# Nanobody design against a bacterial GIY-YIG domain-containing protein

Target, a bacterial GIY-YIG domain-containing protein: MYFVYILANTRPTLYIGVTDNLYRRVMEHREGKIEGFTQKYHIHKLVHYEITPYINDAIEREKQLKNWKRAWKLKLIKETNPTLTDLFDQITD

Starting nanobody, numbered sequentially along the chain: QLQLVESGGGLVQAGGSMRLSCAASRNIRIRFWGWHRQAPGKQRELVAKILGDLTDYADSVKGRFTISRDNTKNTVYLQMNSLKVEDTAVYYCAATEIGGAETYWGQGTQVTVSS

Modelled complex:
Amino acid sequence: MYFVYILANTRPTLYIGVTDNLYRRVMEHREGKIEGFTQKYHIHKLVHYEITPYINDAIEREKQLKNWKRAWKLKLIKETNPTLTDLFDQITD
Amino acid sequence: QLQLVESGGGLVQAGGSMRLSCAASRNIRIRFWGWHRQAPGKQRELVAKILGDLTDYADSVKGRFTISRDNTKNTVYLQMNSLKVEDTAVYYCAATEIGGAETYWGQGTQVTVSS
């Protein structure tokens, strides 16, 4: 399974990524083990994720979401997570 | 499997109007719809998109085209007014279902605007 996910900080600044292991990838972000943009700006709260068995669809979805304006990304997130709650506990349970 | 079926295309005179429809094959919740078009020899381009109450349009169609949806029918519409010859293209609907990362596309419907 492949995951398209969105991380946020408190502003929120948004980051979009793709992985085959959502739990491990988000843990790595939370622990500061991934150098770059998310580490620099403390972007590690999981606010949204989508699932597909097909890597090409995940890649295309990531590209699509990255091209969306901020208001559209926030609207998408808030349809299922209106308070921008950290979803990490849902993927560990 | 989610399938999208477009309808409403055809031939229309410049200045005329046309309404495209796109229906999903299953009764599931679709949160995002888009209309794209591809003219001969050109790349496919986004024409309109809708997410909840947010809508957005390509500059070339603003004020002439309106995207809308009927959630009870899992259907998206594109109302096209004041049509121009340059609007001639194959029009495709696109959708993403809740929780999935897959983009579903319709087969396309031809719109031809004659002068």

All complexes here are computed models, and the binding outcomes are predictions drawn from them, not measurements.

## Trial 1: tyrosine in place of Arg31, valine in place of Leu51, tryptophan in place of Ala101

One change falls in each of the binder's three CDR loops. The starting nanobody has no reliable placement on the target, so its contacts are unknown. The predicted effect is that binding gets weaker. The variant cannot be placed reliably either, leaving the decline unexplained, and the start remains the parent sequence.

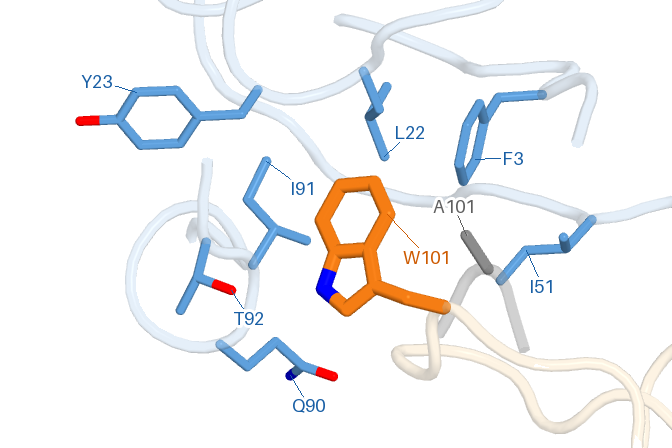
Tryptophan in place of Ala101 near target Phe3, Tyr23 and Ile51, with the old binder overlaid on the new pose (old side chain gray, new orange, target residues blue). In every panel, a dashed line is a polar contact in that particular model; the description keeps to bonds found in a majority of the models.

## Trial 2: tryptophan in place of Ile50, methionine in place of Thr55, histidine in place of Asp56

These CDR2 residues likewise have no known partners. Under the three changes, predicted affinity goes down. The model still settles on no binding mode that could suggest a reason, and the changes are dropped.

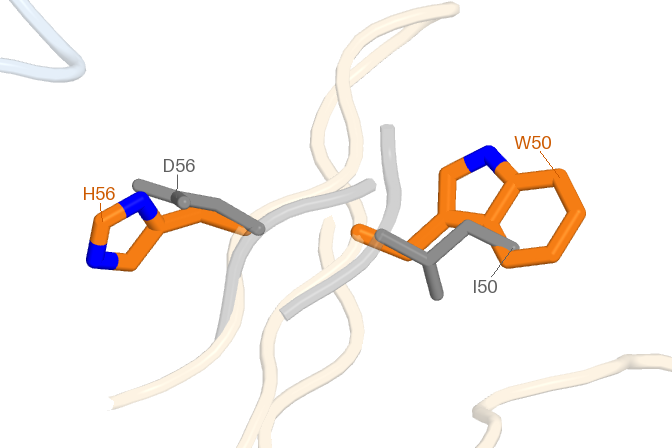
Histidine in place of Asp56 and tryptophan in place of Ile50, with the old binder overlaid on the new pose and no target residue close enough to draw.

## Trial 3: tyrosine in place of Phe32

This change adds a hydroxyl to a CDR1 ring whose contacts are undefined. Predicted binding improves over the parent sequence. The complex now has a credible arrangement, with Tyr32 hydrogen bonding to target Gln64 and resting against target Trp68 and Trp72. The hydroxyl probably anchors a ring already suited to this aromatic patch. Tyr32 is kept.

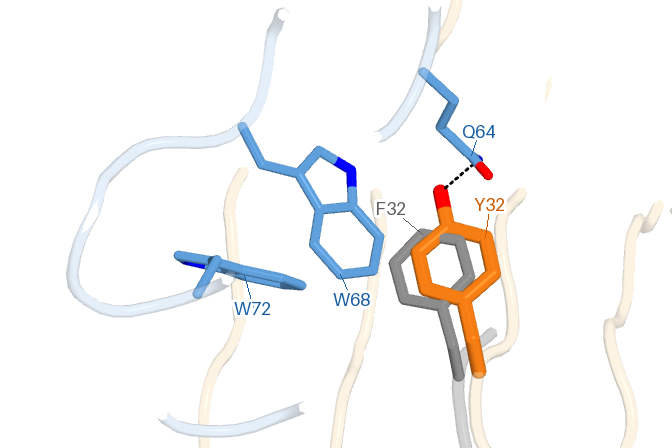
Tyrosine in place of Phe32, with target Gln64, Trp68 and Trp72.

## Trial 4: arginine in place of Lys49, histidine in place of Leu51, glutamate in place of Asp56

In CDR2, Lys49 and Asp56 lie against target Trp72, while Leu51 nestles among target Trp68, Trp72, Lys75 and Leu76. The predicted direction for binding is steeply downward. The variant has no dependable placement and is discarded. Polar histidine may fit poorly in leucine's hydrophobic niche, though any of the three could be responsible.

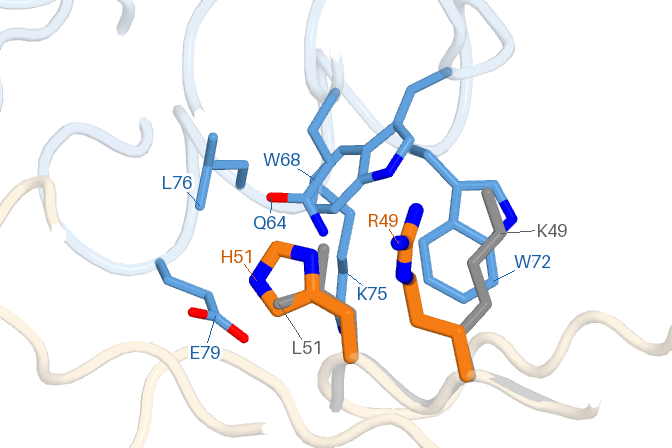
Histidine in place of Leu51 and arginine in place of Lys49, overlaid on the earlier pose near target Trp68, Trp72, Lys75 and Leu76.

## Trial 5: serine in place of Asp53

Asp53 in CDR2 forms a salt bridge with target Lys75. If this change is made, the binder is expected to bind far worse. The model can no longer position it with confidence. Serine is short and uncharged, which suggests that the charge pair helps hold CDR2 on the target. Asp53 stays.

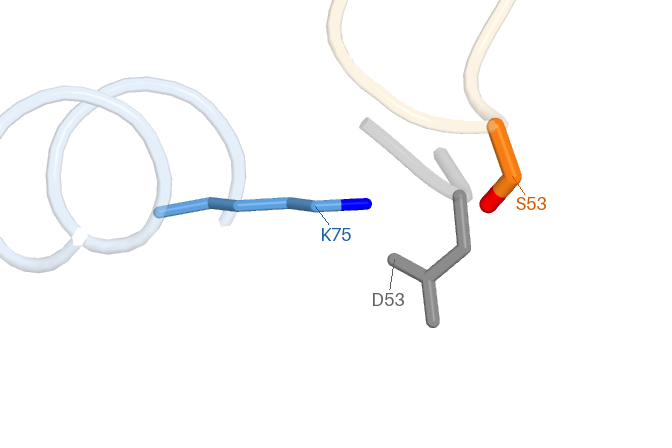
Serine in place of Asp53, with target Lys75.

## Trial 6: asparagine in place of Thr96, threonine in place of Gly100

In CDR3, Thr96 grazes target Arg61, and Gly100 just reaches target Glu50 and Ile51. The predicted effect of the pair is that binding gets stronger. Asn96 lies against target Arg61 and hydrogen bonds to it, while Thr100 remains marginal. Binder Arg31 also shifts its packing from target Leu76 to Glu79. The amide's hydrogen bond is a plausible contributor, though it is not tested alone. Both changes carry forward.

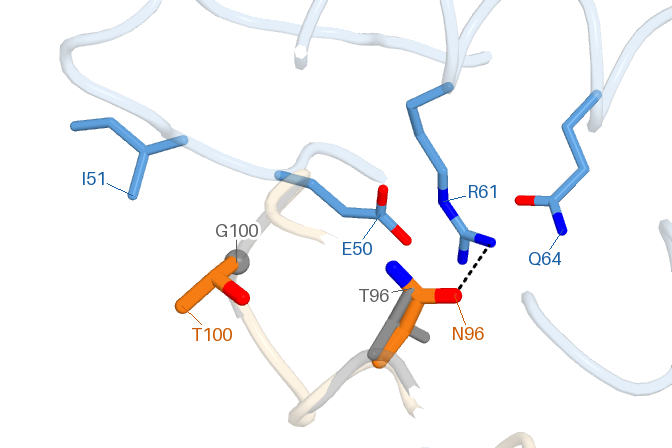
Asparagine in place of Thr96 and threonine in place of Gly100, with target Glu50, Ile51, Arg61 and Gln64.

## Trial 7: serine in place of Arg31, tyrosine in place of both Gly99 and Glu102

Binder Arg31 forms a salt bridge with target Glu79, and Gly99 shares a backbone hydrogen bond with target Ile51. Binder Glu102 rests on target Tyr54, close to the like charge of target Asp57. Under these changes, computed affinity goes up.

Tyr102 contacts both target Tyr54 and Asp57, and Tyr99 keeps the backbone bond while reaching target Thr80. Ser31 makes only faint contact. Elsewhere, binder Arg29 bonds to the backbone of target Glu79, and binder Asp56 leaves target Trp72. Less repulsion and more packing may together outweigh the lost salt bridge. All three join the parent sequence.

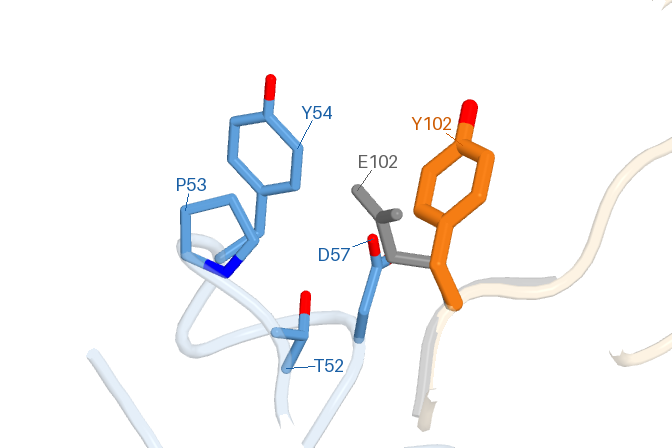
Tyrosine in place of Glu102, with target Thr52, Pro53, Tyr54 and Asp57.

## Trial 8: tryptophan in place of Tyr32, aspartate in place of Asn96

In the current model, binder Tyr32 sits against target Trp68 and Trp72, and Asn96 only brushes target Arg61 and Gln64. Predicted binding deteriorates versus the parent sequence. Trp32 meets target Gln64 and Trp68 but loses Trp72, while Asp96 gains a salt bridge with target Arg61. The larger ring may fit less well, or the new charge may cost too much to strip of water. Neither is kept.

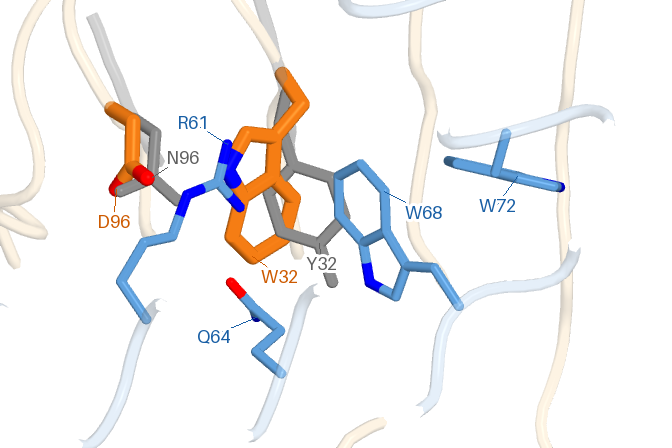
Tryptophan in place of Tyr32 and aspartate in place of Asn96, with target Arg61, Gln64, Trp68 and Trp72.

## Trial 9: tyrosine in place of Ser31, glutamate in place of Leu54

Binder Ser31 lightly touches target Leu76 and Glu79, and Leu54 leans on target Trp72 and Lys75. Modelled binding heads sharply downward. No trustworthy arrangement remains, and both changes are dropped. A carboxylate is probably a poor substitute for leucine against a tryptophan ring, but this trial cannot separate the two effects.

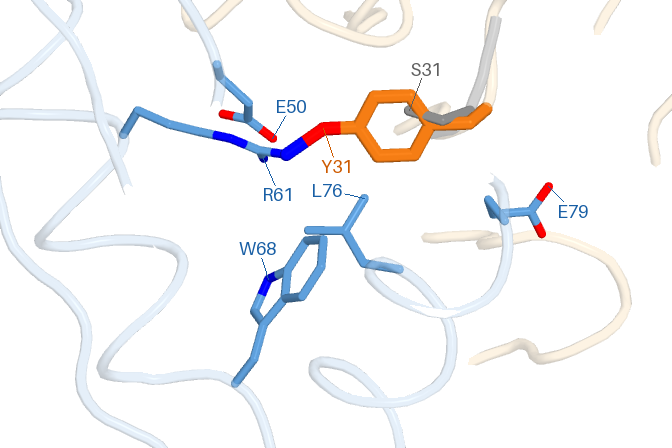
Tyrosine in place of Ser31, with target Glu50, Arg61, Trp68, Leu76 and Glu79.

## Trial 10: glycine in place of Leu54

This removes the binder side chain lying across target Trp72 and Lys75. If it goes, the binder is predicted to bind much worse. Gly54 scarcely reaches target Lys75, although binder Asp56 regains contact with target Trp72. Lost hydrophobic packing, perhaps with a floppier CDR2, is the likely cause. Leu54 stays.

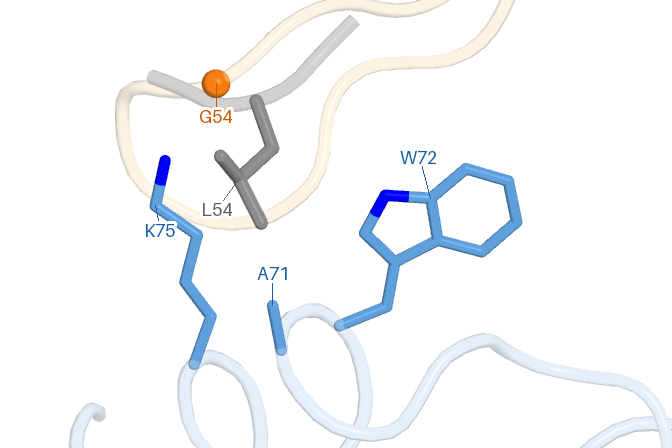
Glycine in place of Leu54, with target Ala71, Trp72 and Lys75.

## Trial 11: methionine in place of both Ser31 and Ile50, arginine in place of Gly52

All three binder residues make glancing contacts: Ser31 with target Leu76 and Glu79, Ile50 with target Trp72, and Gly52 with target Glu79. The expected effect is that binding gets much weaker.

Met31 fits more closely against the same partners, while Met50 stays peripheral. Arg52 forms a salt bridge with target Glu79 but presses against the positive target Lys75. Binder Arg29 loses its hydrogen bond, and binder Thr100 gains one to the backbone of target Ile51. Repulsion or the loss of glycine's flexibility may outweigh the added contacts. None of the changes is kept.

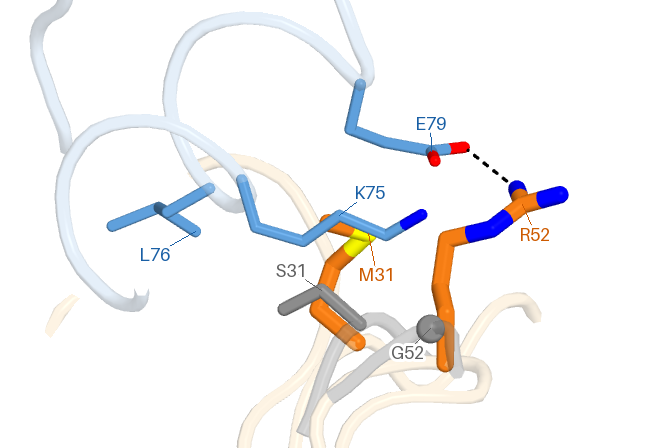
Arginine in place of Gly52 and methionine in place of Ser31, with target Lys75, Leu76 and Glu79.

## Trial 12: tyrosine in place of Ser31

Binder Ser31, at the fringe of target Leu76 and Glu79, now changes alone. Under this change, predicted affinity drops steeply. Tyr31 hydrogen bonds to target Glu50 and Arg61 and rests on target Leu76, so the contacts do not explain the loss. Tyrosine here is enough for a large decline, and the result of trial 9 therefore cannot be pinned on its glutamate. Ser31 stays.

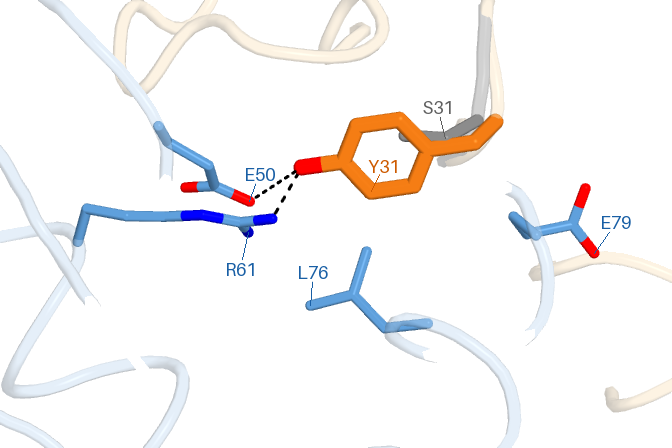
Tyrosine in place of Ser31, with target Glu50, Arg61, Leu76 and Glu79.

## Trial 13: methionine in place of Ile50, threonine in place of Asn96

Binder Ile50 skims target Trp72, as Asn96 does target Arg61 and Gln64. Computed binding deteriorates greatly versus the parent sequence. Met50 still skims target Trp72 and Thr96 just reaches target Arg61, differences too small to explain the result. Met50 also features in trial 11, hinting that isoleucine supports the shape of CDR2, but neither trial isolates it. Both changes are dropped.

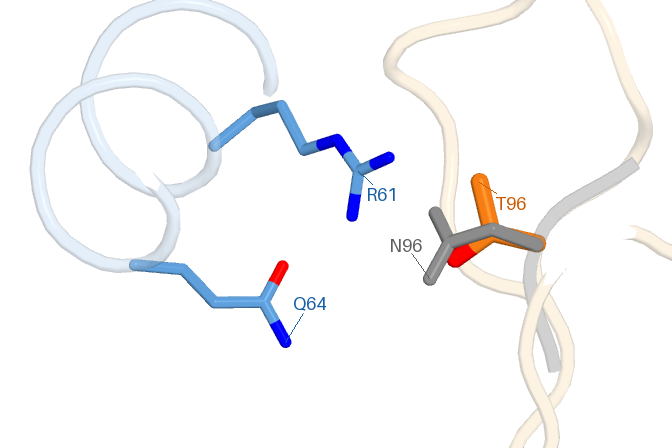
Threonine in place of Asn96, with target Arg61 and Gln64.

## Trial 14: arginine in place of Tyr99, serine in place of Thr100

Binder Tyr99 pairs its backbone with target Ile51 and contacts target Thr80, while Thr100 grazes target Glu50 and Ile51. The predicted direction for binding is upward.

Arg99 preserves both of tyrosine's contacts, and Ser100 stays marginal. Binder Ser31 gains a hydrogen bond to target Glu79 and binder Ile98 settles against that residue, while binder Arg29 loses its bond there. The benefit may thus be indirect, through a small adjustment of the loops. Both changes carry forward.

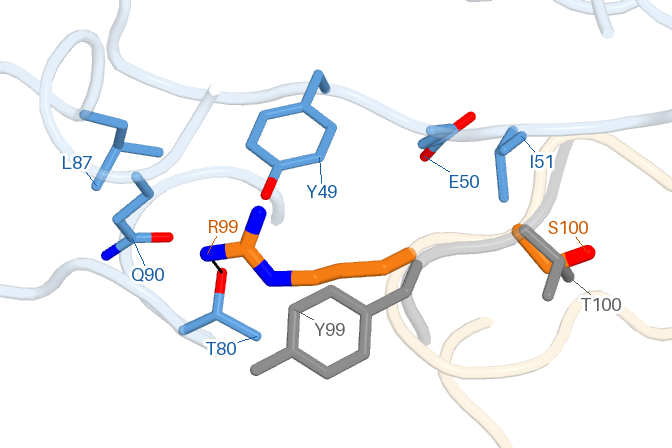
Arginine in place of Tyr99 and serine in place of Thr100, with target Tyr49, Glu50, Ile51 and Thr80.

## Trial 15: aspartate in place of Asn96, tryptophan in place of Ser100, arginine in place of Ala101

Binder Asn96 lies against target Arg61, and Ser100 brushes target Glu50, Ile51 and Arg61. Binder Ala101 tucks among target Val4, Glu50, Thr52 and Arg61, its backbone bonded to that of target Ile51. If these changes are made, the binder is expected to bind far worse.

Arg101 keeps the backbone bond and forms salt bridges with target Glu50 and Asp57, but sits near the positive target Arg61. Trp100 meets target Met1 and Ile51, while Asp96 finds no stable partner. Binder Ser31 and Tyr32 lose their hydrogen bonds, and binder Tyr102 leaves target Tyr54. The added bulk probably unsettles the wider interface. The parent sequence stands.

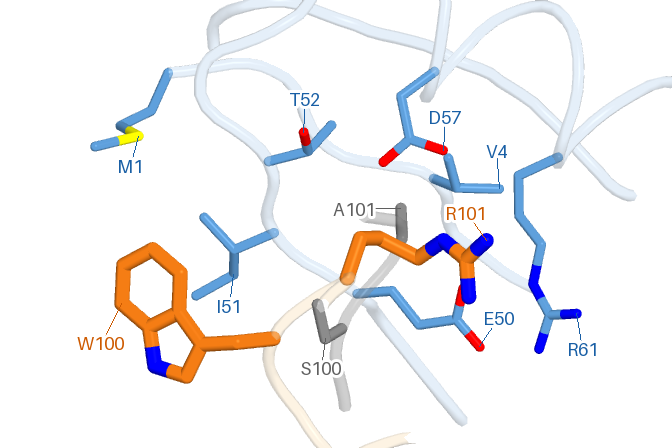
Arginine in place of Ala101 and tryptophan in place of Ser100, with target Met1, Glu50, Ile51, Asp57 and Arg61.

## Trial 16: methionine in place of Leu54, leucine in place of Ala101

Binder Leu54 covers target Trp72 and Lys75, and Ala101 pairs with the target strand at Ile51. The predicted effect is that binding gets much weaker. Met54 keeps leucine's partners and adds target Ala71, and Leu101 extends to target Asp57 and Ala58. However, binder positions 99 and 101 both lose their backbone bonds to target Ile51, Tyr32 loses its bond to target Gln64, and Asn96 leaves target Arg61. The larger residue at 101 may prise CDR3 off the strand. Neither change is kept.

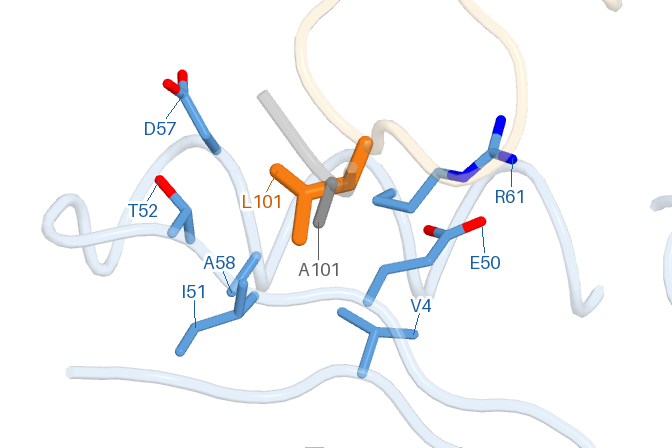
Leucine in place of Ala101, with target Val4, Glu50, Ile51, Thr52, Asp57, Ala58 and Arg61.

## Trial 17: glutamine in place of Ile98, isoleucine in place of Ala101

Binder Ile98 rests on target Glu79 and Thr80, and Ala101 sits against the target strand. Under these changes, predicted affinity falls sharply. Gln98 retains only target Thr80. Ile101 touches more of the target than alanine does, yet the same hydrogen bonds and packing vanish as in trial 16. That repetition points to crowding at binder position 101, although it never changes alone. Both changes are dropped.

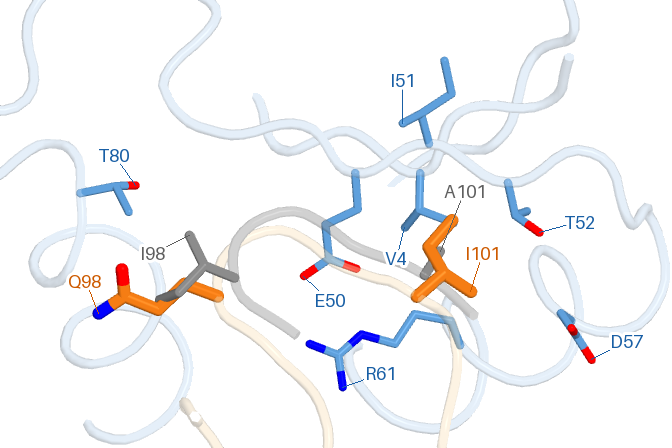
Isoleucine in place of Ala101 and glutamine in place of Ile98, with target Val4, Glu50, Ile51, Arg61 and Thr80.

## The final design and what the target wants

The best design is that of trial 14, with a confidently modelled interface and far better predicted binding than the start. It carries Ser31, Tyr32, Asn96, Arg99, Ser100 and Tyr102.

Final sequence: QLQLVESGGGLVQAGGSMRLSCAASRNIRISYWGWHRQAPGKQRELVAKILGDLTDYADSVKGRFTISRDNTKNTVYLQMNSLKVEDTAVYYCAANEIRSAYTYWGQGTQVTVSS

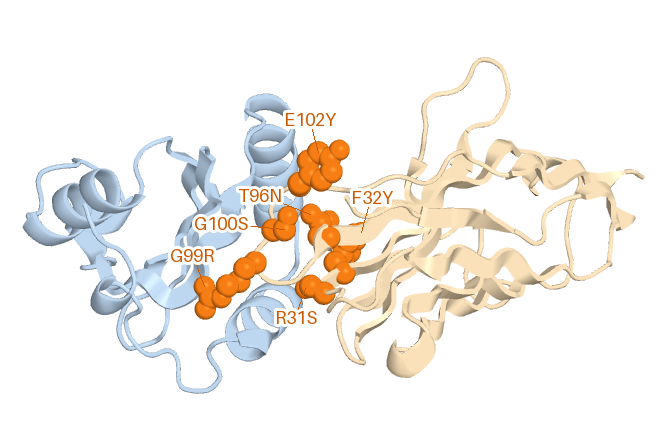
The final complex, with the target pale blue, the binder pale orange and side chains that differ from the start as orange spheres.

Around target Trp68, Trp72 and Lys75, the predictions favor tyrosine at binder position 32, aspartate at 53 and a hydrophobic leucine at 54, each supported by a single change. Binder Leu51 fills the middle of this patch, with Lys49 and Asp56 alongside target Trp72.

In CDR3, where the evidence comes from combined changes, they favor backbone pairing of binder positions 99 and 101 with target Ile51, and a small alanine at 101. Around these they favor asparagine at 96 for target Arg61, isoleucine at 98 for target Glu79 and Thr80, and an uncharged aromatic at 102 for target Tyr54 and Asp57.

The predictions disfavor tyrosine at binder position 31, losing the charge at 53 and removing the side chain at 54. Less certainly, they disfavor bulk at 101, methionine at 50, aspartate at 96, and like charges beside target Asp57, Arg61 or Lys75. Extra contacts bring no predicted gain when they cost the backbone pairing.